Mutation series for a minibinder against a (2Fe-2S) ferredoxin domain-containing protein

Target sequence: MVSPSVVIARPRRASPVLVCKKCLSRVADGKALRKALKAELKRRGAAQHIKPPRLVQTGCLGICPKRAAVIAGATTLSRGEFLLAADAEAAIAAAGMLMPDR

Starting binder, 65 residues: SKTYEVTVNGIPITFDKMDDAALIAAHALLLGKSIELRVINGSEKDEREMKDEVLRRAKLLPDNS

Backbone model:
Amino acid sequence: MVSPSVVIARPRRASPVLVCKKCLSRVADGKALRKALKAELKRRGAAQHIKPPRLVQTGCLGICPKRAAVIAGATTLSRGEFLLAADAEAAIAAAGMLMPDR
Amino acid sequence: SKTYEVTVNGIPITFDKMDDAALIAAHALLLGKSIELRVINGSEKDEREMKDEVLRRAKLLPDNS
């Protein structure tokens, strides 16, 4: 048994992760990108002991790249930033930026 | 059908579900950003309901309370 008197209360719902539906449809393998992004969000949620963020497909976010998905969360929106991912590997990296270790 | 719009930093974002819109809006508020809320194909009552839900969720998020 462990100590003590420390109570960590983390009522947790992470901010939704947003992906532009239209931009996602233009990516060569958008289904794989979306699946990898969702899977990584679930993995990071589990590792951080929180419910995974919902992955929400939205309308246009104001940036329309031809061959990249546009991904955002509350923190990137608050900075006026967007994450662009052209494939599943980049989407996994984007999930890490939205749910950093710690 | 109703569409929920949250504007963050001048960027309007639309959602099919109020729950998703309210959650992103609440997080944006906690980060100190102004937001605008609108319900497309809805009434002023719908907009008040969304505003109330955003404020309720913002009070429940732990990092500022």

The site on this ferredoxin domain protein included an arginine-rich loop running from Ala9 to Pro16, with Arg54 in another loop. It also took in a largely nonpolar surface formed by strand residues Leu18, Val56 and Thr58 and helix residues Ala74 and Leu77. All structures were computer models, and all effects on binding were predicted from them rather than measured. Each candidate was compared with its parent, the best design at that point.

The first candidate had tyrosine in place of Lys33, in a binder loop. According to the prediction, it was worse at holding the target. Neither it nor the start could be placed reliably on the target, so contacts offered no explanation. Lys33 stayed.

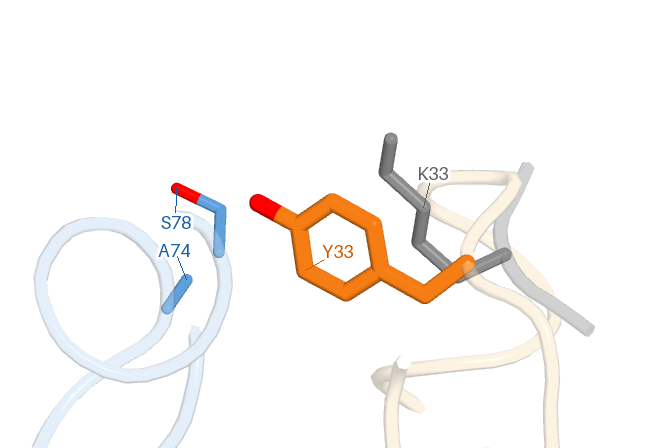
Tyrosine (orange) in place of Lys33 (gray), with target Ala74 and Ser78 (blue) and the old binder laid onto the new pose. Each close-up shows one of several predicted models, with close polar atoms joined by dashes; the text follows the consensus of the predictions, so the two can differ.

Scoring glycine in place of loop residue Lys59 suggested better binding. The binder now took up a defined position, with Gly59 just brushing target Arg10. Removing a positive charge near the arginines, or freeing the backbone, may have helped. This candidate became the parent.

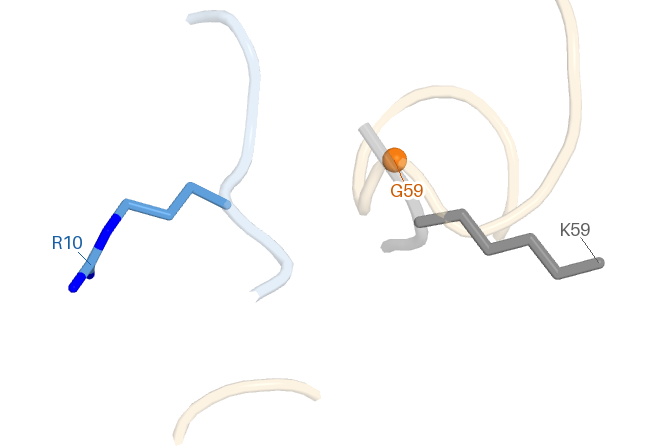
Glycine in place of Lys59, with target Arg10.

Putting aspartate in place of Arg57, in the binder's second helix, greatly improved the predicted grip. Arginine had only grazed target Arg10, Pro11 and Arg12. Asp57 made a backbone-to-backbone hydrogen bond with target Arg12 and a salt bridge with target Arg13, which also paired with binder Asp19. Relief of charge repulsion probably let the backbones meet. The mutation was carried forward.

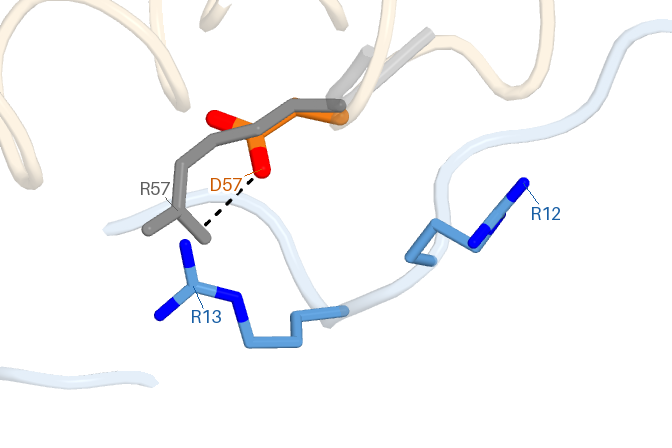
Aspartate in place of Arg57, with target Arg12 and Arg13.

The binder bearing asparagine in place of His27, in the first helix, fell far below the parent in the prediction. Histidine had nestled against target Pro11, Ala14, Ser15 and Ala74 while hydrogen bonding to the backbone of Arg13 and Ser15. The smaller asparagine kept only the packing with Ser15 and Ala74. Binder Thr14 also lost its backbone bond to target Gly59, and binder Asp19 its salt bridge, suggesting that the ring helped seat the whole interface.

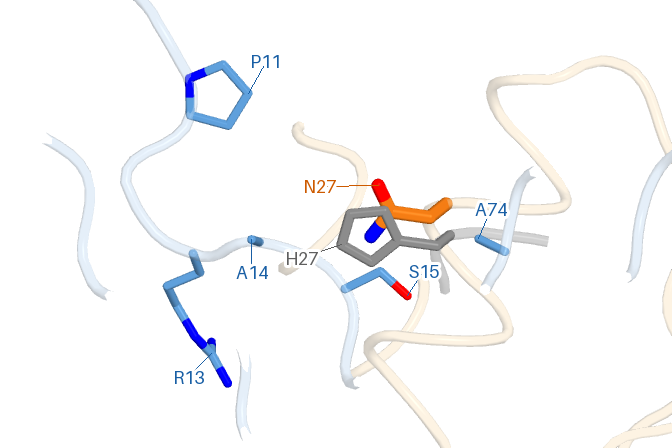
Asparagine in place of His27, with target Pro11, Arg13, Ala14, Ser15 and Ala74.

The variant with glycine in place of His27 lost much of its predicted affinity. No reliable bound arrangement emerged. Glycine could supply none of the ring's contacts, and it also tends to weaken helices. His27 was retained.

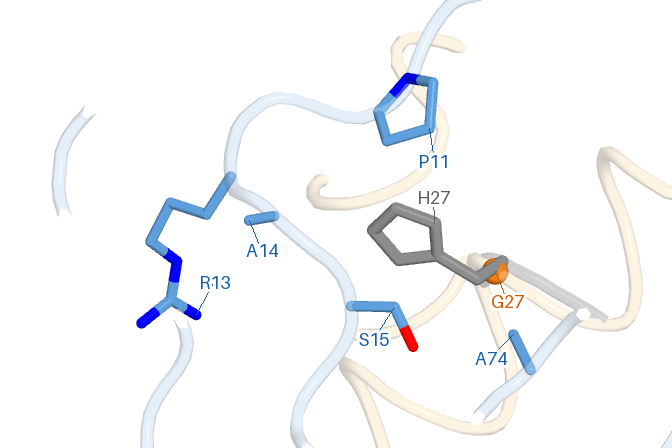
Glycine in place of His27, laid onto the parent's pose, with target Pro11, Arg13, Ala14, Ser15 and Ala74.

Glutamine in place of Asp57 was flagged as probably indistinguishable from the parent in computed binding. The backbone bond to target Arg12 survived, while the salt bridges from binder positions 57 and 19 to target Arg13 disappeared. The earlier gain therefore seemed to owe more to removing arginine and pairing the backbones than to those bridges. Asp57 stayed.

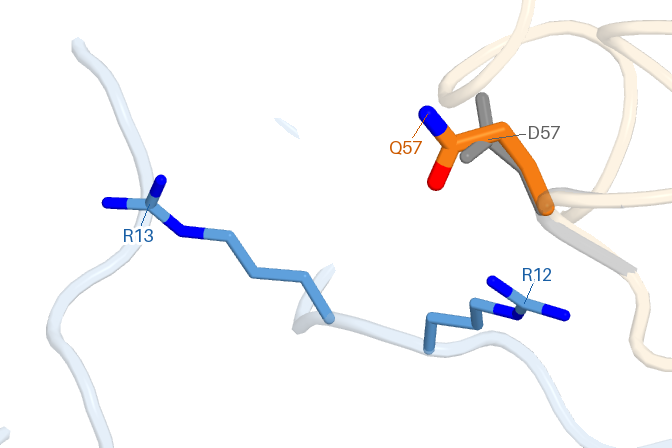
Glutamine in place of Asp57, with target Arg12 and Arg13.

The next candidate combined glutamine in place of Ile13, valine in place of Phe15 and isoleucine in place of Lys33. According to the prediction, it was far worse at holding the target, and its placement became uncertain. In the parent's second strand, Ile13 had rested on target Leu18, Thr58, Leu61 and Leu77, and Phe15 on Leu18, Val56 and Thr58. Binder Lys33 had touched target Ser78 and hydrogen bonded to its backbone. Poorer coverage of the nonpolar surface was a plausible cause, though no mutation was isolated. All three were dropped.

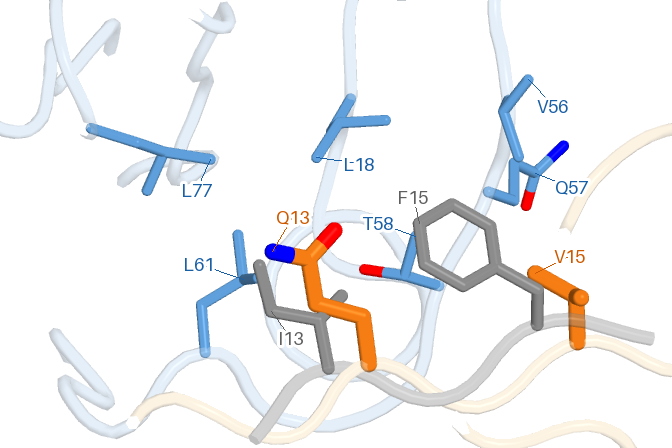
Glutamine in place of Ile13 and valine in place of Phe15, with target Leu18, Val56, Gln57, Thr58, Leu61 and Leu77.

Scoring glutamate in place of loop residue Asp16 suggested essentially unchanged binding. Aspartate had formed a salt bridge with target Lys21, which the longer glutamate scarcely touched. That bridge apparently contributed little, and the parent stood.

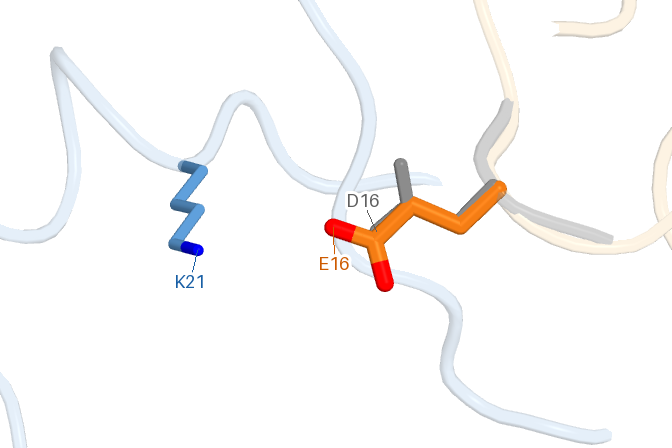
Glutamate in place of Asp16, with target Lys21.

Introducing aspartate in place of Leu23, in the first helix, loosened the modelled grip. Leucine had lain against target Arg13 and Pro16. Aspartate still touched Pro16 and added salt bridges to target Arg13 and Arg54, but binder Leu31 lost contact with target Thr75. The new charge pairs seemed not to make up for the nonpolar packing, and Leu23 stayed.

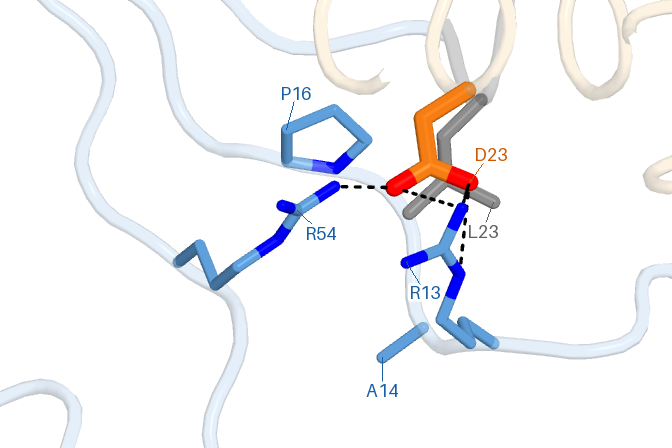
Aspartate in place of Leu23, with target Arg13, Ala14, Pro16 and Arg54.

The binder bearing glutamate in place of Asp19, proline in place of Ser34 and leucine in place of Ala58 was predicted to outperform the parent. In the first helix, Glu19 gave up the salt bridge to target Arg13, while binder Glu53 gained one. Loop position 34 made no consistent target contact either way, and position 58, in the second helix, kept its backbone bond to target Arg10. Binder His27 lost contact with target Ala74, and binder Lys33 its hydrogen bond to target Ser78. These shifts did not clearly explain the gain. All three mutations entered the new parent.

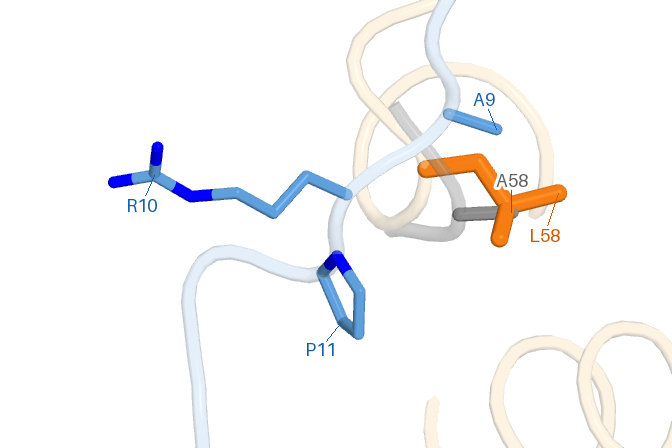
Leucine in place of Ala58, with target Ala9, Arg10 and Pro11.

The variant with lysine in place of Asp20, proline in place of Leu30 and histidine in place of Lys33 suffered a large loss of predicted affinity and had no dependable pose. In the parent's first helix, Asp20 had paired with target Arg54 and touched Val56, while Leu30 had covered target Pro11. Binder Lys33 had rested on target Ser78. Charge reversal and a helix-breaking proline were both suspects, but their effects could not be separated. None was kept.

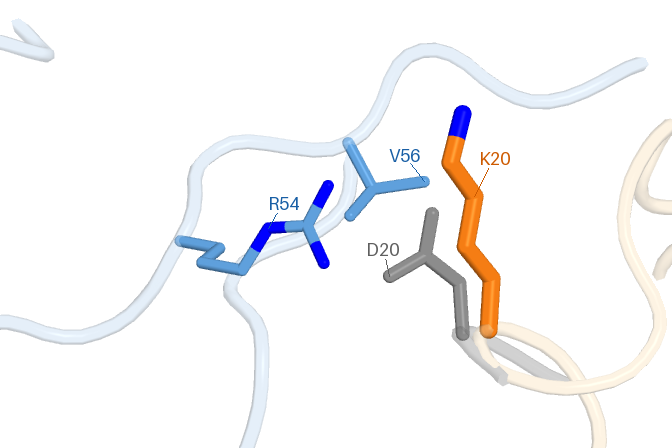
Lysine in place of Asp20, with target Arg54 and Val56.

Leucine in place of Lys33 was flagged as probably level with the parent in predicted binding. Like lysine, it leaned on target Ser78, so the charge seemed dispensable. Binder Asn9 lost its hydrogen bonds to the backbone of target Leu77 and Ser78, and binder Ile13 its contact with target Leu18, at no evident net cost. Lys33 remained.

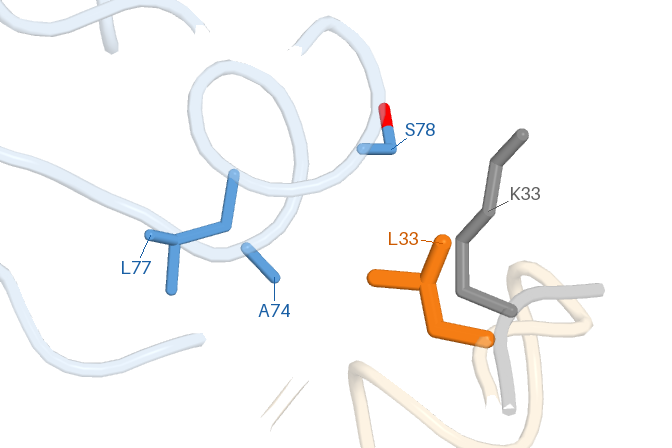
Leucine in place of Lys33, with target Ala74, Leu77 and Ser78.

According to the prediction, aspartate in place of Glu19 left the binder no better or worse at holding the target. Asp19 recovered its salt bridge to target Arg13 as binder Glu53 lost its own, so either partner appeared to serve. This reversal pointed to Pro34, Leu58 or both as the source of the earlier gain. Glu19 stayed.

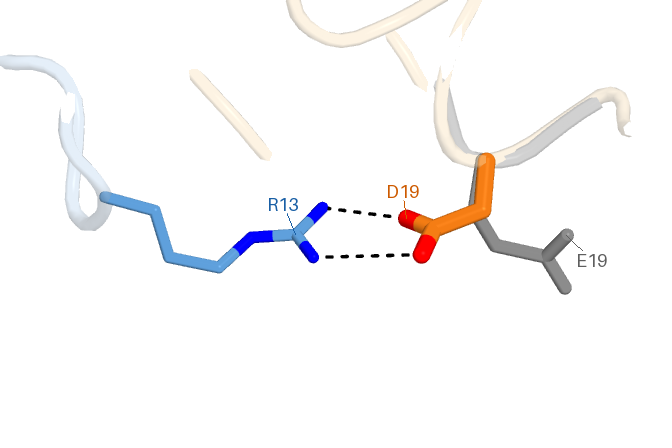
Aspartate in place of Glu19, with target Arg13.

Scoring leucine in place of Ile24, in the first helix, suggested about the same binding. Both isomers fitted against target Pro16, Leu18, Ala74 and Leu77, consistent with a patch that accepted either shape. Binder Glu53 lost its salt bridge without apparent penalty. Ile24 was retained.

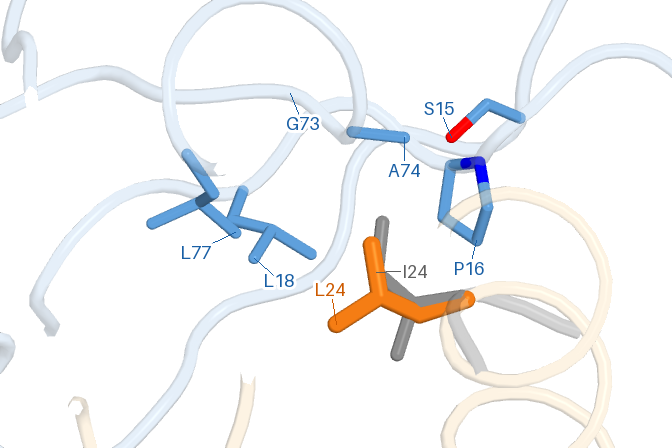
Leucine in place of Ile24, with target Ser15, Pro16, Leu18, Gly73, Ala74 and Leu77.

Combining proline in place of Asp20, tyrosine in place of Ile24 and tyrosine in place of Asp57 greatly loosened the predicted grip. No trustworthy pose remained. The mutations removed acidic partners of target Arg54 and Arg13 and put a bulky ring where isoleucine had fitted. Crowding or helix distortion may have contributed, but no single mutation could be blamed, and the parent stood.

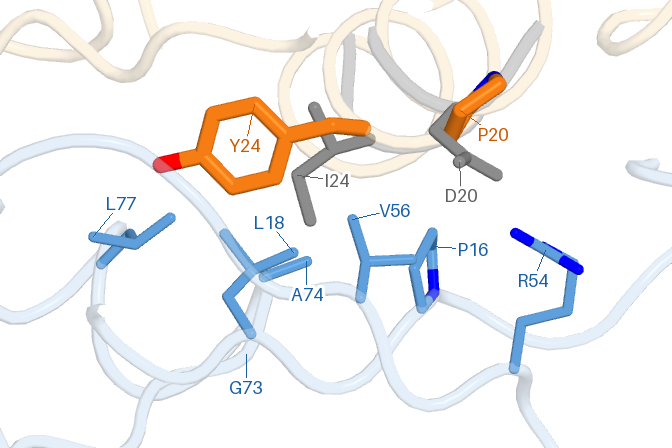
Tyrosine in place of Ile24 and proline in place of Asp20, laid onto the parent's pose, with target Pro16, Leu18, Arg54, Val56, Gly73, Ala74 and Leu77.

The binder bearing glutamine in place of Leu23 underperformed the parent in the prediction. Glutamine still lay against target Arg13 and Pro16, so the contacts alone did not explain the loss. Together with the aspartate result, it suggested that this position preferred a nonpolar side chain. Leu23 stayed.

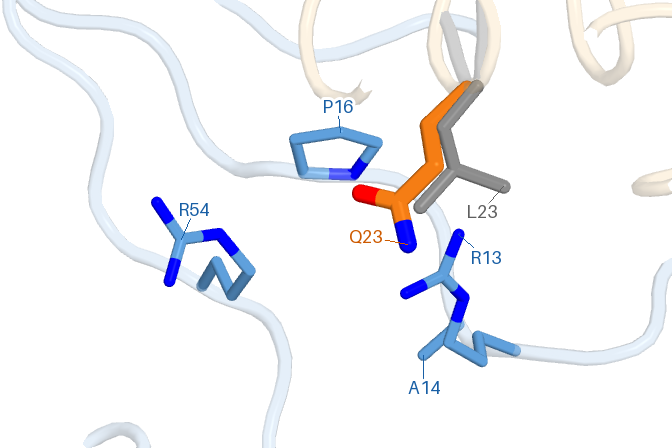
Glutamine in place of Leu23, with target Arg13, Ala14, Pro16 and Arg54.

The best design overall carried Glu19, Pro34, Asp57, Leu58 and Gly59. It ranked far above the start in predicted binding and had a confidently modelled interface.

Final binder: SKTYEVTVNGIPITFDKMEDAALIAAHALLLGKPIELRVINGSEKDEREMKDEVLRDLGLLPDNS

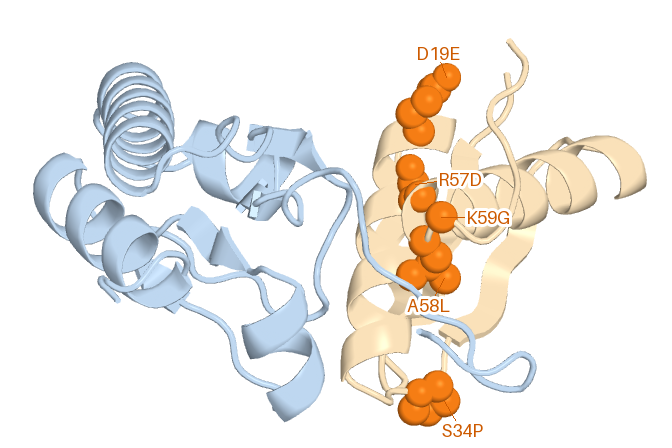
The final complex, with the target pale blue, the binder pale orange and side chains that differ from the start as orange spheres.

The predictions favored a binder that covered the target's nonpolar surface with hydrophobic side chains: Ile13 and Phe15 on the strand, and Leu23 with isoleucine or leucine at position 24 on the first helix. They strongly favored histidine over asparagine or glycine at position 27, where the ring both packed against the target loop and hydrogen bonded to it. Backbone pairing extended the interface, joining binder positions 14, 57 and 58 to target Gly59, Arg12 and Arg10, respectively.

Near the target's arginines, the predictions favored aspartate or glutamine over arginine at binder position 57, and glycine over lysine at 59, while several individual salt bridges appeared expendable. They argued against polar replacements for Leu23 and smaller ones for His27. Less certainly, because these came only in combinations, they also disfavored polar or smaller residues at 13 and 15, lysine at 20, a bulky ring at 24 and proline in the first helix.